# Side-chain requirements of a minibinder against PSF3

The starting design was a 77-residue minibinder with three helices, and it had no reliably modelled position on its target, the DNA replication complex GINS protein PSF3 from Pterygota. All structures and binding outcomes described here were computed predictions, not measurements.

Target sequence: MNFGSLSHYLSIEDLFATQERLPCKFVVPVHRLGFLDPSSENEDIAVGTTVELPYWLAQSLCSRRCNIVKVEIPKIYKEAYREILKADACVVDLHKFGLFFYEFGAYLSRLEHRDSTEIGSVLVQTFKERFRQVMDWAHNSGTDPAVTQRLDSLERALFREGHQTRAQLDAWLSEGAGQITAAEMVINHKKRKLAVLDDFC

Starting binder sequence: GEHKKKFFRVLMRPAKLLSNLAEVVIDGDDDDIEDFRDAVSDLYDEFTEFSDDSDDEEAKEAAEAFYKLKNKLERKQ

This is the structural model for those sequences.
């Protein structure tokens, strides 16, 4: 089920997020798929074997119809980290855990897994709490772009576009009579820095 | 202006994120649904503060997507 046309919008972020690998523990023996376990020479996969599988495959195998694997949620989405995010979302370095923390987390929340609802809730709360900080930074034309080092790619995009929009407005206001000012030269330098950040999108 | 237009296009990523998450929460228990609905409502209020004076079609689309999400979550009670 989706909530309108937005859930049909596929992006490059979706493609990268669904290629992320997840540890999957087999809960039934599986014949002739031993090649999925590079540490094993057996043609079969024994119960209890953990194999790194891409999200799209893990989702299929952990569904209630298949129930062949149990997915191990990455630690940044587990309860211990969820509590850290609930306590103070703004201090966490989301970039350290992946460029697409929100998009990949959203895919994890759609798995048939006992933690899925809590992951979804924490992602919304985390984004909401950090959103104010990101936008405050973006709207301050003097903000050092280095503050983005701890942001995931979604937050970096928000900062980049908000910062550029504010800088262009400030340049327009400061020119008055159409003359180029020192503020205009600083804004152009920041545009080049923001263009470098676009490589993550 | 065009500067705001690019900014509101970026708001489509968070709108898509929340729409994708809603599919999970709707099938959860009532307490989880209520908490999720409250968070979406708070975020919707923040986004309307940023989009209130825009006549950009992409900004309206992003704001409308959040509005539809908020209403759909309210109906699922």
């Amino acid at each position: 089920m989706n909530f309108g046309s937005l859930s049909h919008y596929l992006s490059i972020e979706d493609l990268f997020a669904t290629q992320e690998r997840l540890p999957c523990k087999f809960v039934v023996p599986v014949h002739r798929l031993g090649f999925l376990d590079p540490s094993s020479e057996n043609e079969d996969i024994a119960v209890g074997t953990t194999v790194e599988l891409p999200y799209w495959l893990a989702q299929s195998l952990c569904s209630r119809r298949c129930n062949i694997v149990k997915v191990e949620i990455p630690k940044i989405y587990k309860e211990a980290y969820r509590e850290i995010l609930k306590a103070d979302a703004c201090v966490v370095d989301l970039h350290k855990f992946g460029l697409f923390f929100y998009e990949f987390g959203a895919y994890l929340s759609r798995l048939e897994h006992r933690d899925s609802t809590e992951i979804g809730s924490v992602l919304v709360q985390t984004f909401k709490e950090r959103f104010r900080q990101v936008m405050d930074w973006a709207h301050n034309s003097g903000t050092d772009p280095a503050v983005t080092q701890r942001l995931d790619s979604l937050e970096r995009a928000l900062f980049r576009e908000g910062h550029q929009t504010r800088a262009q407005l400030d340049a327009w206001l400061s020119e008055g009579a159409g003359q180029i000012t020192a503020a205009e030269m600083v804004i152009n330098h920041k545009k080049r820095k923001l263009a470098v950040l676009d490589d993550f999108c | 202006g065009e500067h705001k237009k690019k900014f509101f296009r970026v708001l489509m990523r968070p709108a898509k994120l929340l729409s994708n998450l809603a599919e999970v929460v709707i099938d959860g228990d009532d307490d989880d649904i209520e908490d999720f609905r409250d968070a979406v409502s708070d975020l919707y209020d923040e986004f309307t503060e940023f989009s209130d004076d825009s006549d950009d079609e992409e900004a309206k689309e992003a704001a409308e997507a959040f509005y539809k999400l908020k209403n759909k979550l309210e109906r699922k009670q």

Each variant was made by mutating the current lead, meaning the best binder design up to that point.

## The first and second binder helices

Mutating phenylalanine 50 to tryptophan left predicted affinity essentially unchanged. With either ring on the second helix, the binder's placement was too uncertain to assign contacts.

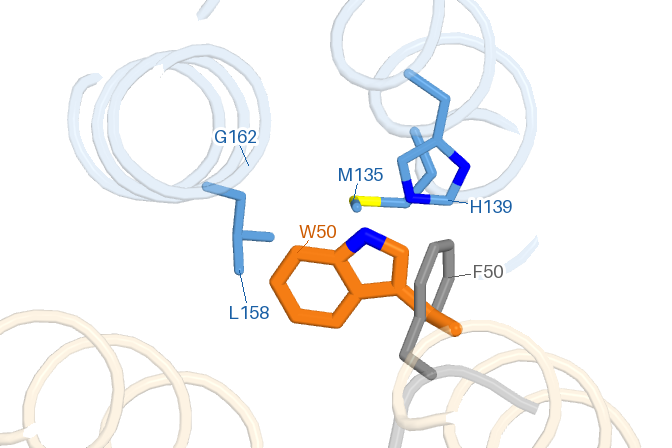
Phenylalanine 50 to tryptophan near target Met135 and His139, with the old binder overlaid on the new pose (old side chain gray, new orange, target residues blue). Only one of the repeated predictions is pictured each time, with dashes for its possible hydrogen bonds; the description keeps to bonds found in a majority of the models.

Changing leucine 17 to tyrosine decreased predicted affinity. The first helix gained an aromatic ring and a hydroxyl, but neither design docked convincingly, so the cause remained unclear.

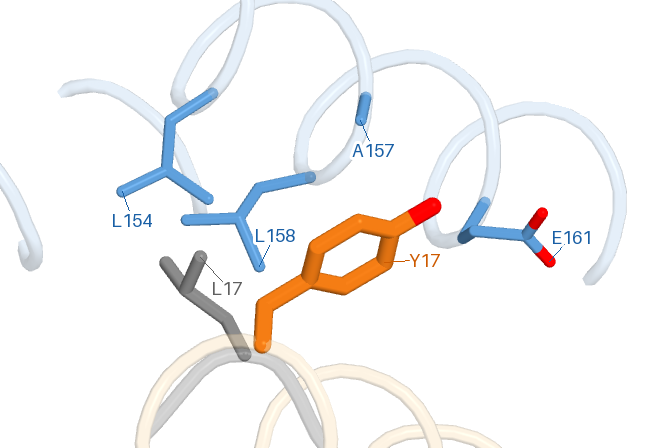
Leucine 17 to tyrosine, overlaid in the new pose near target Leu154, Leu158 and Glu161.

Serine 19 to asparagine, leucine 21 to phenylalanine and glutamate 46 to glutamine together lowered predicted affinity. No dependable contacts were available to explain this, and the starting design remained the current lead.

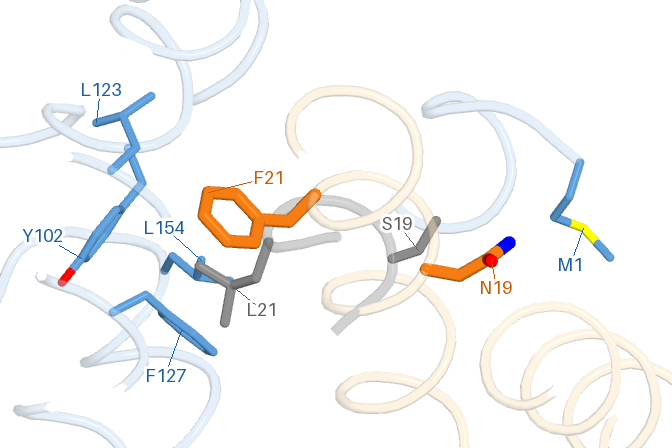
Leucine 21 to phenylalanine and serine 19 to asparagine, overlaid in the new pose near target Tyr102, Leu123 and Phe127.

With lysine 6 to arginine and leucine 17 to phenylalanine, predicted affinity increased, and both mutations were carried forward. The first helix now had a defined position: its Arg6 formed a salt bridge with target Glu161, and its Phe17 lay against target Tyr102, Ala106, Leu123 and Phe127. This largely nonpolar patch may suit a plain ring better than tyrosine, whose hydroxyl is costly to bury, although neither mutation was tested alone.

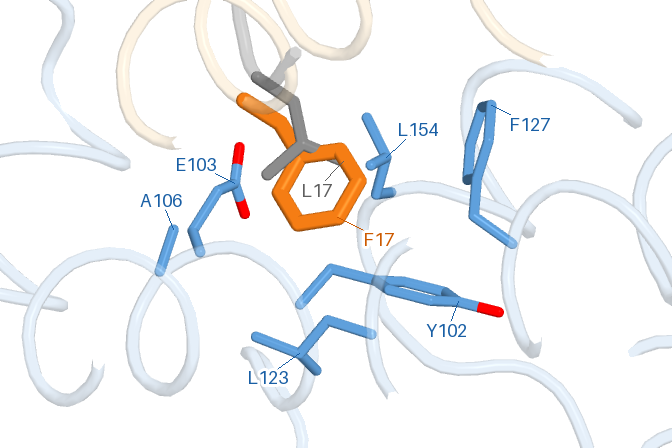
Leucine 17 to phenylalanine among target Tyr102, Ala106, Leu123 and Phe127.

## The binder loop and the target's amino-terminal region

Aspartate 53 to isoleucine made no appreciable difference to predicted affinity and was not kept. The loop aspartate had only grazed target Asn188, and isoleucine found no lasting partner. The binder shifted, bringing its Glu46 to target Met135 and His139 and its Phe50 to target Thr165, while its His3 lost a hydrogen bond to target Gln168.

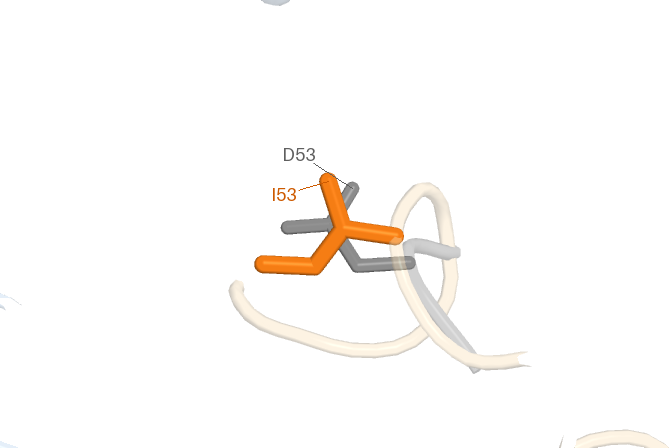
Aspartate 53 to isoleucine, overlaid in the new pose, with no target residue near enough to draw.

Combining leucine 43 to asparagine with leucine 69 to glutamine sharply decreased predicted affinity. Binder Leu43 had rested on target Phe127 and Phe131, and binder Leu69 on target Phe3. The variant could no longer be placed reliably, plausibly because polar amides matched these aromatic surfaces poorly or destabilized the helical bundle.

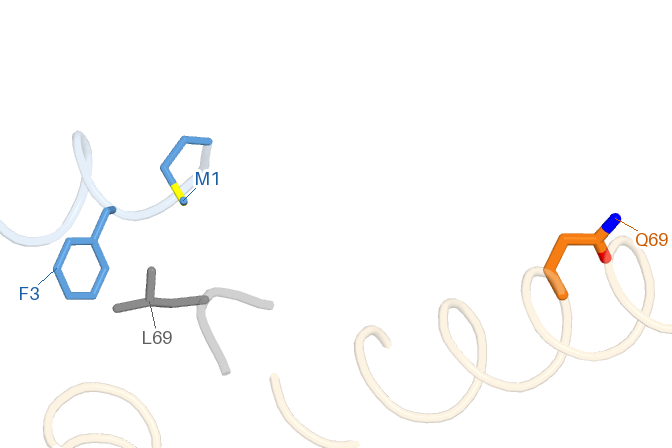
Leucine 69 to glutamine, overlaid in the earlier pose near target Met1 and Phe3.

Mutation of methionine 12 to leucine reduced predicted affinity. Methionine had reached target Leu6 and Tyr9, whereas the shorter, branched leucine touched only Tyr9. As the binder moved, its Arg13 gained contact with target Ser153, but its Pro14 left target Phe127. The lost nonpolar packing may have outweighed the gain.

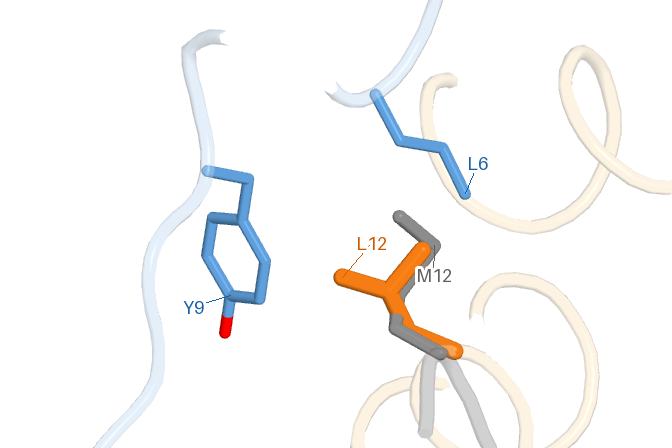
Methionine 12 to leucine beside target Leu6 and Tyr9.

## The surface around target Phe127 and Lys128

Aspartate 35 to asparagine raised predicted affinity, and this variant became the current lead. Aspartate had touched target Gln125 and formed a salt bridge with target Lys128; the neutral amide instead hydrogen-bonded to that lysine and still lay against it. In the shifted pose, binder Glu46 met target Met135 and hydrogen-bonded to target His139. Those same gains had brought no net benefit in the loop variant, so the contacts did not fully explain the increase.

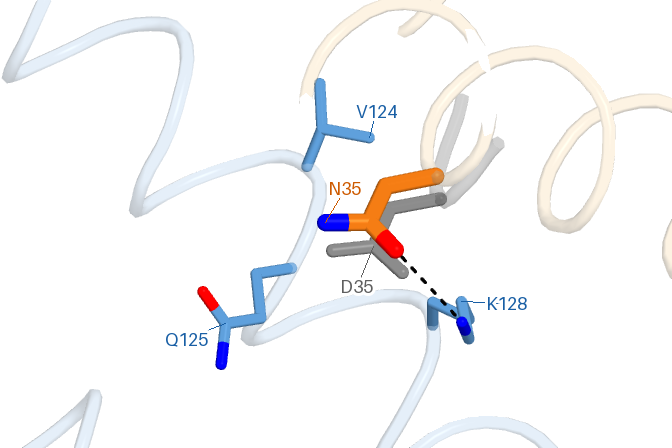
Aspartate 35 to asparagine beside target Val124, Gln125 and Lys128.

When arginine 13 to valine, leucine 21 to tyrosine and phenylalanine 50 to methionine were combined, predicted affinity fell steeply and the docking became uncertain. Valine could not reproduce the arginine's salt bridges to target Glu13 and Glu103 or its hydrogen bond to target Ser153. Tyrosine may also have crowded the leucine's site on target Ala106, Leu123 and Val124. Binder Phe50 had lacked a stable target partner, but the three effects could not be separated.

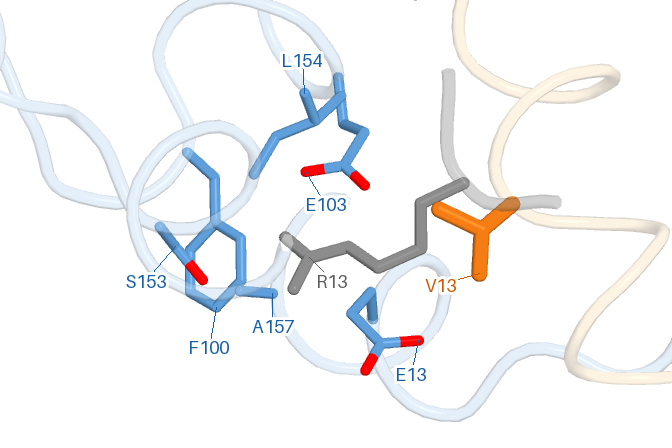
Arginine 13 to valine, overlaid in the earlier pose near target Glu13, Glu103 and Ser153.

Histidine 3 to serine, leucine 18 to valine and leucine 43 to tryptophan produced a large decrease in predicted affinity, with no trustworthy pose. In the current lead, His3 had contacted target Thr165 and Gln168, Leu18 target Phe127, and Leu43 target Phe131. Shortening two side chains while enlarging the third probably spoiled the fit.

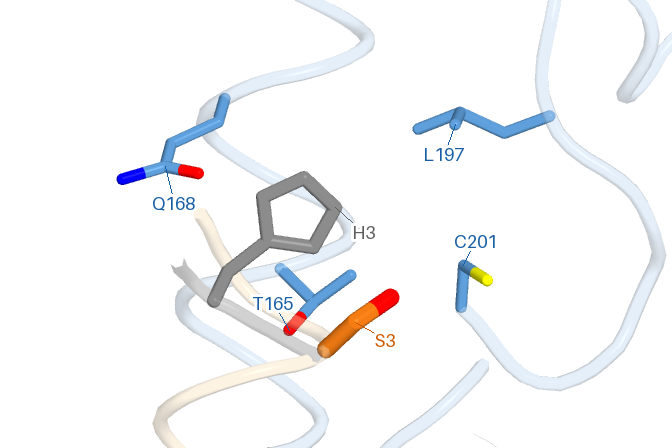
Histidine 3 to serine, overlaid in the earlier pose near target Thr165 and Gln168.

Proline 14 to alanine greatly increased predicted affinity and was retained. Proline had touched target Phe127, Leu154 and Leu158, and alanine kept only the first two. Elsewhere, binder Phe7 reached target Thr165, while binder Ala39 lost its packing against target Phe127. These modest changes hardly accounted for the effect. A likelier cause was the backbone: proline lacks the amide hydrogen needed for helical hydrogen bonding, so alanine may have steadied the first helix in the middle of its binding face.

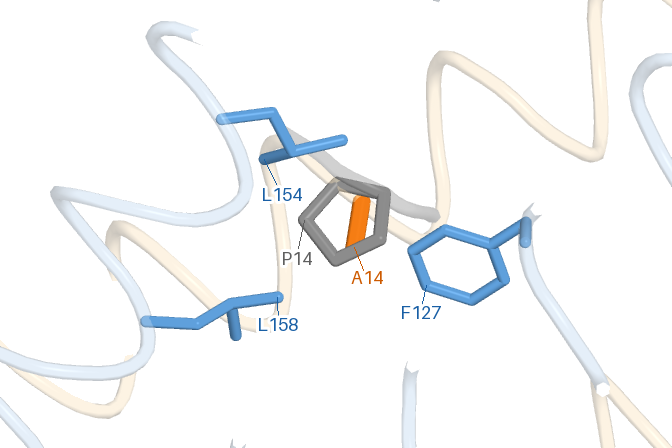
Proline 14 to alanine beside target Phe127, Leu154 and Leu158.

A variant carrying alanine 15 to valine, phenylalanine 36 to leucine and alanine 39 to valine showed increased predicted affinity and became the current lead. Binder Val15 had no persistent target contact, and binder Leu36 rested on target Val124 as phenylalanine had. Binder Val39 packed against target Phe127 and Lys128, which alanine had only brushed. The binder's Val25 and Asp32 also reached target Gly120 and Ser121, respectively, while its Ala14 left target Phe127. Better filling at position 39 was a plausible cause, though no variant isolated it.

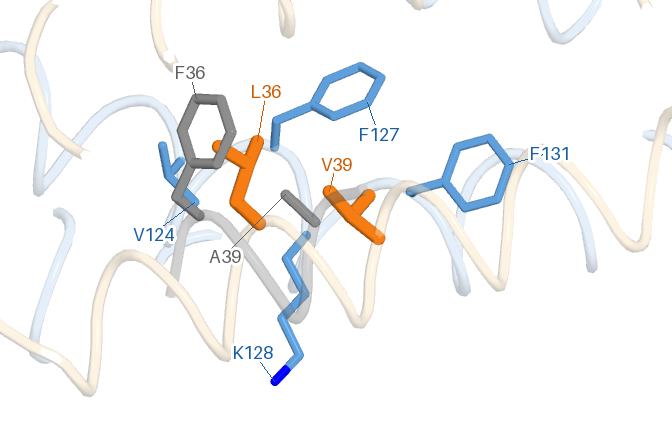
Alanine 39 to valine and phenylalanine 36 to leucine beside target Val124, Phe127 and Lys128.

## The region around target His139 and the interface rim

Valine 24 to threonine, tyrosine 44 to lysine and glutamate 46 to tyrosine jointly decreased predicted affinity. Valine had touched target Ser109 and Arg110, whereas threonine engaged only the serine, adding hydrogen bonds. Binder position 44 had no regular target partner in either form. Binder Tyr46 kept the glutamate's packing against target Phe131, Met135 and His139 and reached target Ala138 and Leu158, but exchanged the His139 hydrogen bond for one to the Leu158 backbone. The binder shifted, and contacts lost by its His3, Phe7 and Phe50 may have outweighed gains at its Arg13 and Asn20.

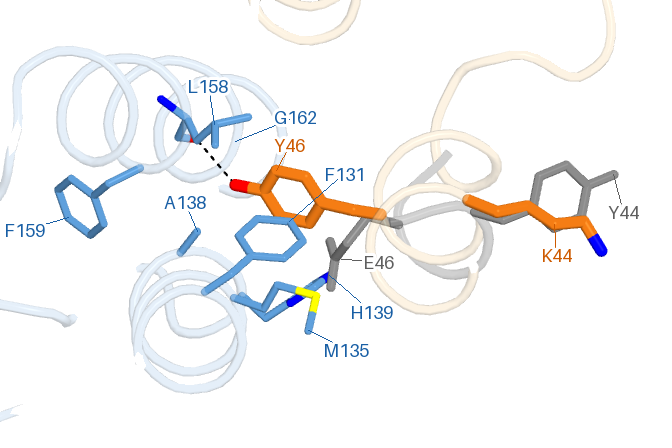
Glutamate 46 to tyrosine and tyrosine 44 to lysine, with target Phe131, Met135, His139 and Leu158.

After mutation of histidine 3 to glutamine, predicted affinity held steady, and histidine was kept. It had hydrogen-bonded to target Gln164 and Thr165; glutamine touched both and hydrogen-bonded to target Glu161 and Thr165. One polar arrangement apparently substituted for another.

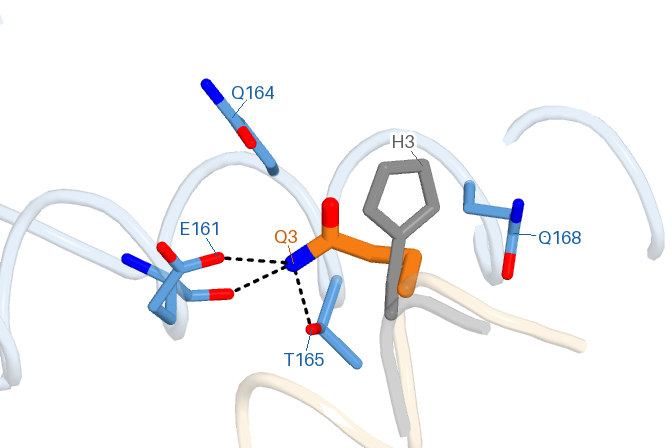
Histidine 3 to glutamine beside target Glu161, Gln164 and Thr165.

Threonine 48 to valine left predicted affinity about level and was not adopted. A backbone hydrogen bond to target His189 disappeared without replacement, suggesting that it had contributed little.

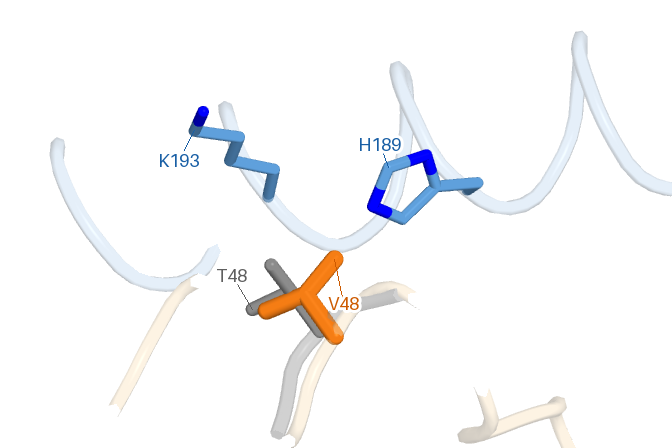
Threonine 48 to valine near target His189 and Lys193.

Changing alanine 63 to asparagine had no clear effect on predicted affinity, so the current lead stood. Neither residue consistently reached the target from the third helix, and a new hydrogen bond between binder Asn20 and target Arg110 brought no evident benefit.

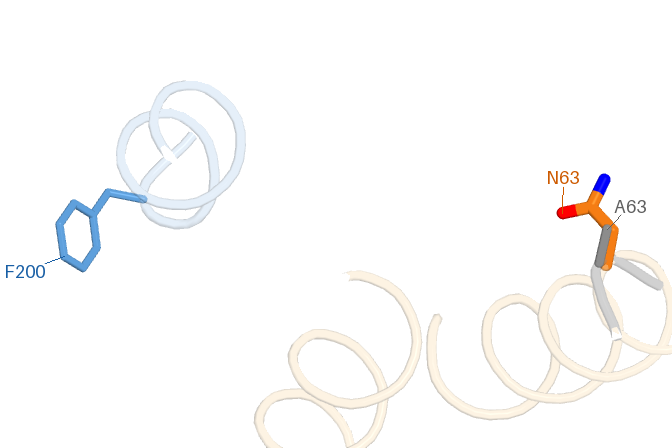
Alanine 63 to asparagine near target Phe200.

With glutamate 46 to asparagine, predicted affinity decreased. The shorter, neutral side chain still touched target Phe131 and Met135 but lost both packing and hydrogen bonding with target His139. Binder Asn20 and Phe47 gained contacts, while binder His3 and Phe7 lost some. This single mutation suggested that glutamate's reach, and perhaps its charge, helped to seat the second helix.

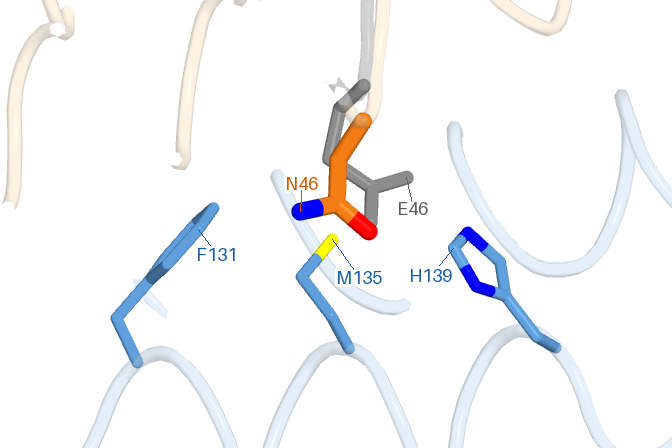
Glutamate 46 to asparagine beside target Phe131, Met135 and His139.

Leucine 36 to phenylalanine, glutamate 46 to tyrosine and glutamate 49 to threonine together lowered predicted affinity. Binder residue 36 stayed on target Val124, while binder Tyr46 again bonded to the backbone of target Leu158, this time leaving target His139 entirely. Binder Thr49 touched that histidine but gave up the glutamate's salt bridge to target Arg166. The pose shifted, and binder His3 lost its hydrogen bonds to the target. Removing the two carboxylates probably cost more than the added packing returned.

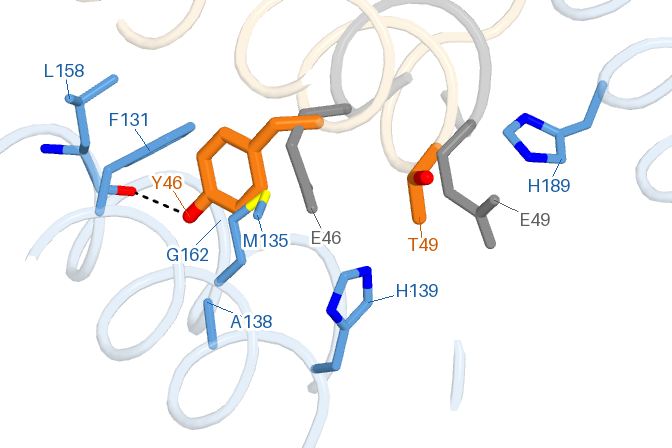
Glutamate 46 to tyrosine and glutamate 49 to threonine near target Met135, His139 and Leu158.

## The interface as a whole

The best design overall was the variant that introduced Val15, Leu36 and Val39 into a binder already carrying Arg6, Ala14, Phe17 and Asn35. Its predicted affinity was far higher than that of the starting design, and its interface was confidently modelled.

Final binder sequence: GEHKKRFFRVLMRAVKFLSNLAEVVIDGDDDDIENLRDVVSDLYDEFTEFSDDSDDEEAKEAAEAFYKLKNKLERKQ

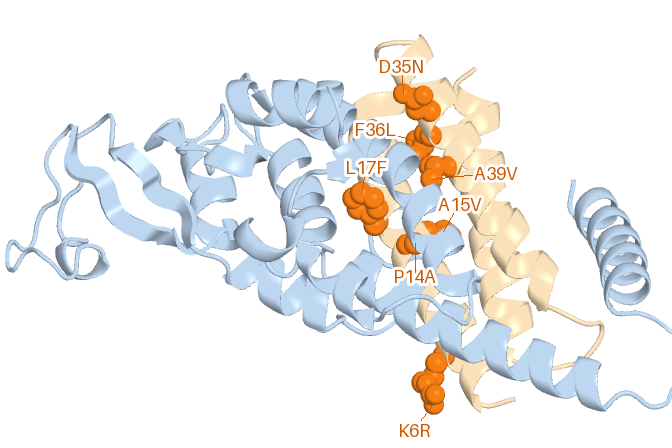
The final complex, with the target pale blue, the binder pale orange and side chains that differ from the start as orange spheres.

The predictions favored a nonpolar face spread across two binder helices. On the first, Phe17, Leu18 and Leu21 covered the patch around target Ala106, Leu123 and Phe127, and a small, helix-compatible alanine at position 14 gave the clearest single gain. On the second, aliphatic Leu36, Val39 and Leu43 met target Val124, Phe127 and Phe131.

Around this core, the favored design placed complementary polar groups: binder Arg6 against target Glu161, binder Arg13 against target Glu13 and Glu103, and binder Glu49 against target Arg166. Single mutations supported a neutral amide at binder position 35 for target Lys128, glutamate at 46 for target His139, and methionine over leucine at 12.

Binder positions 3, 48, 53 and 63 each tolerated a substitution. The predictions argued against proline at 14 and against replacing Glu46. On the less direct evidence of combined mutations, they also disfavored removing Arg13 or placing a polar or very bulky side chain at 43.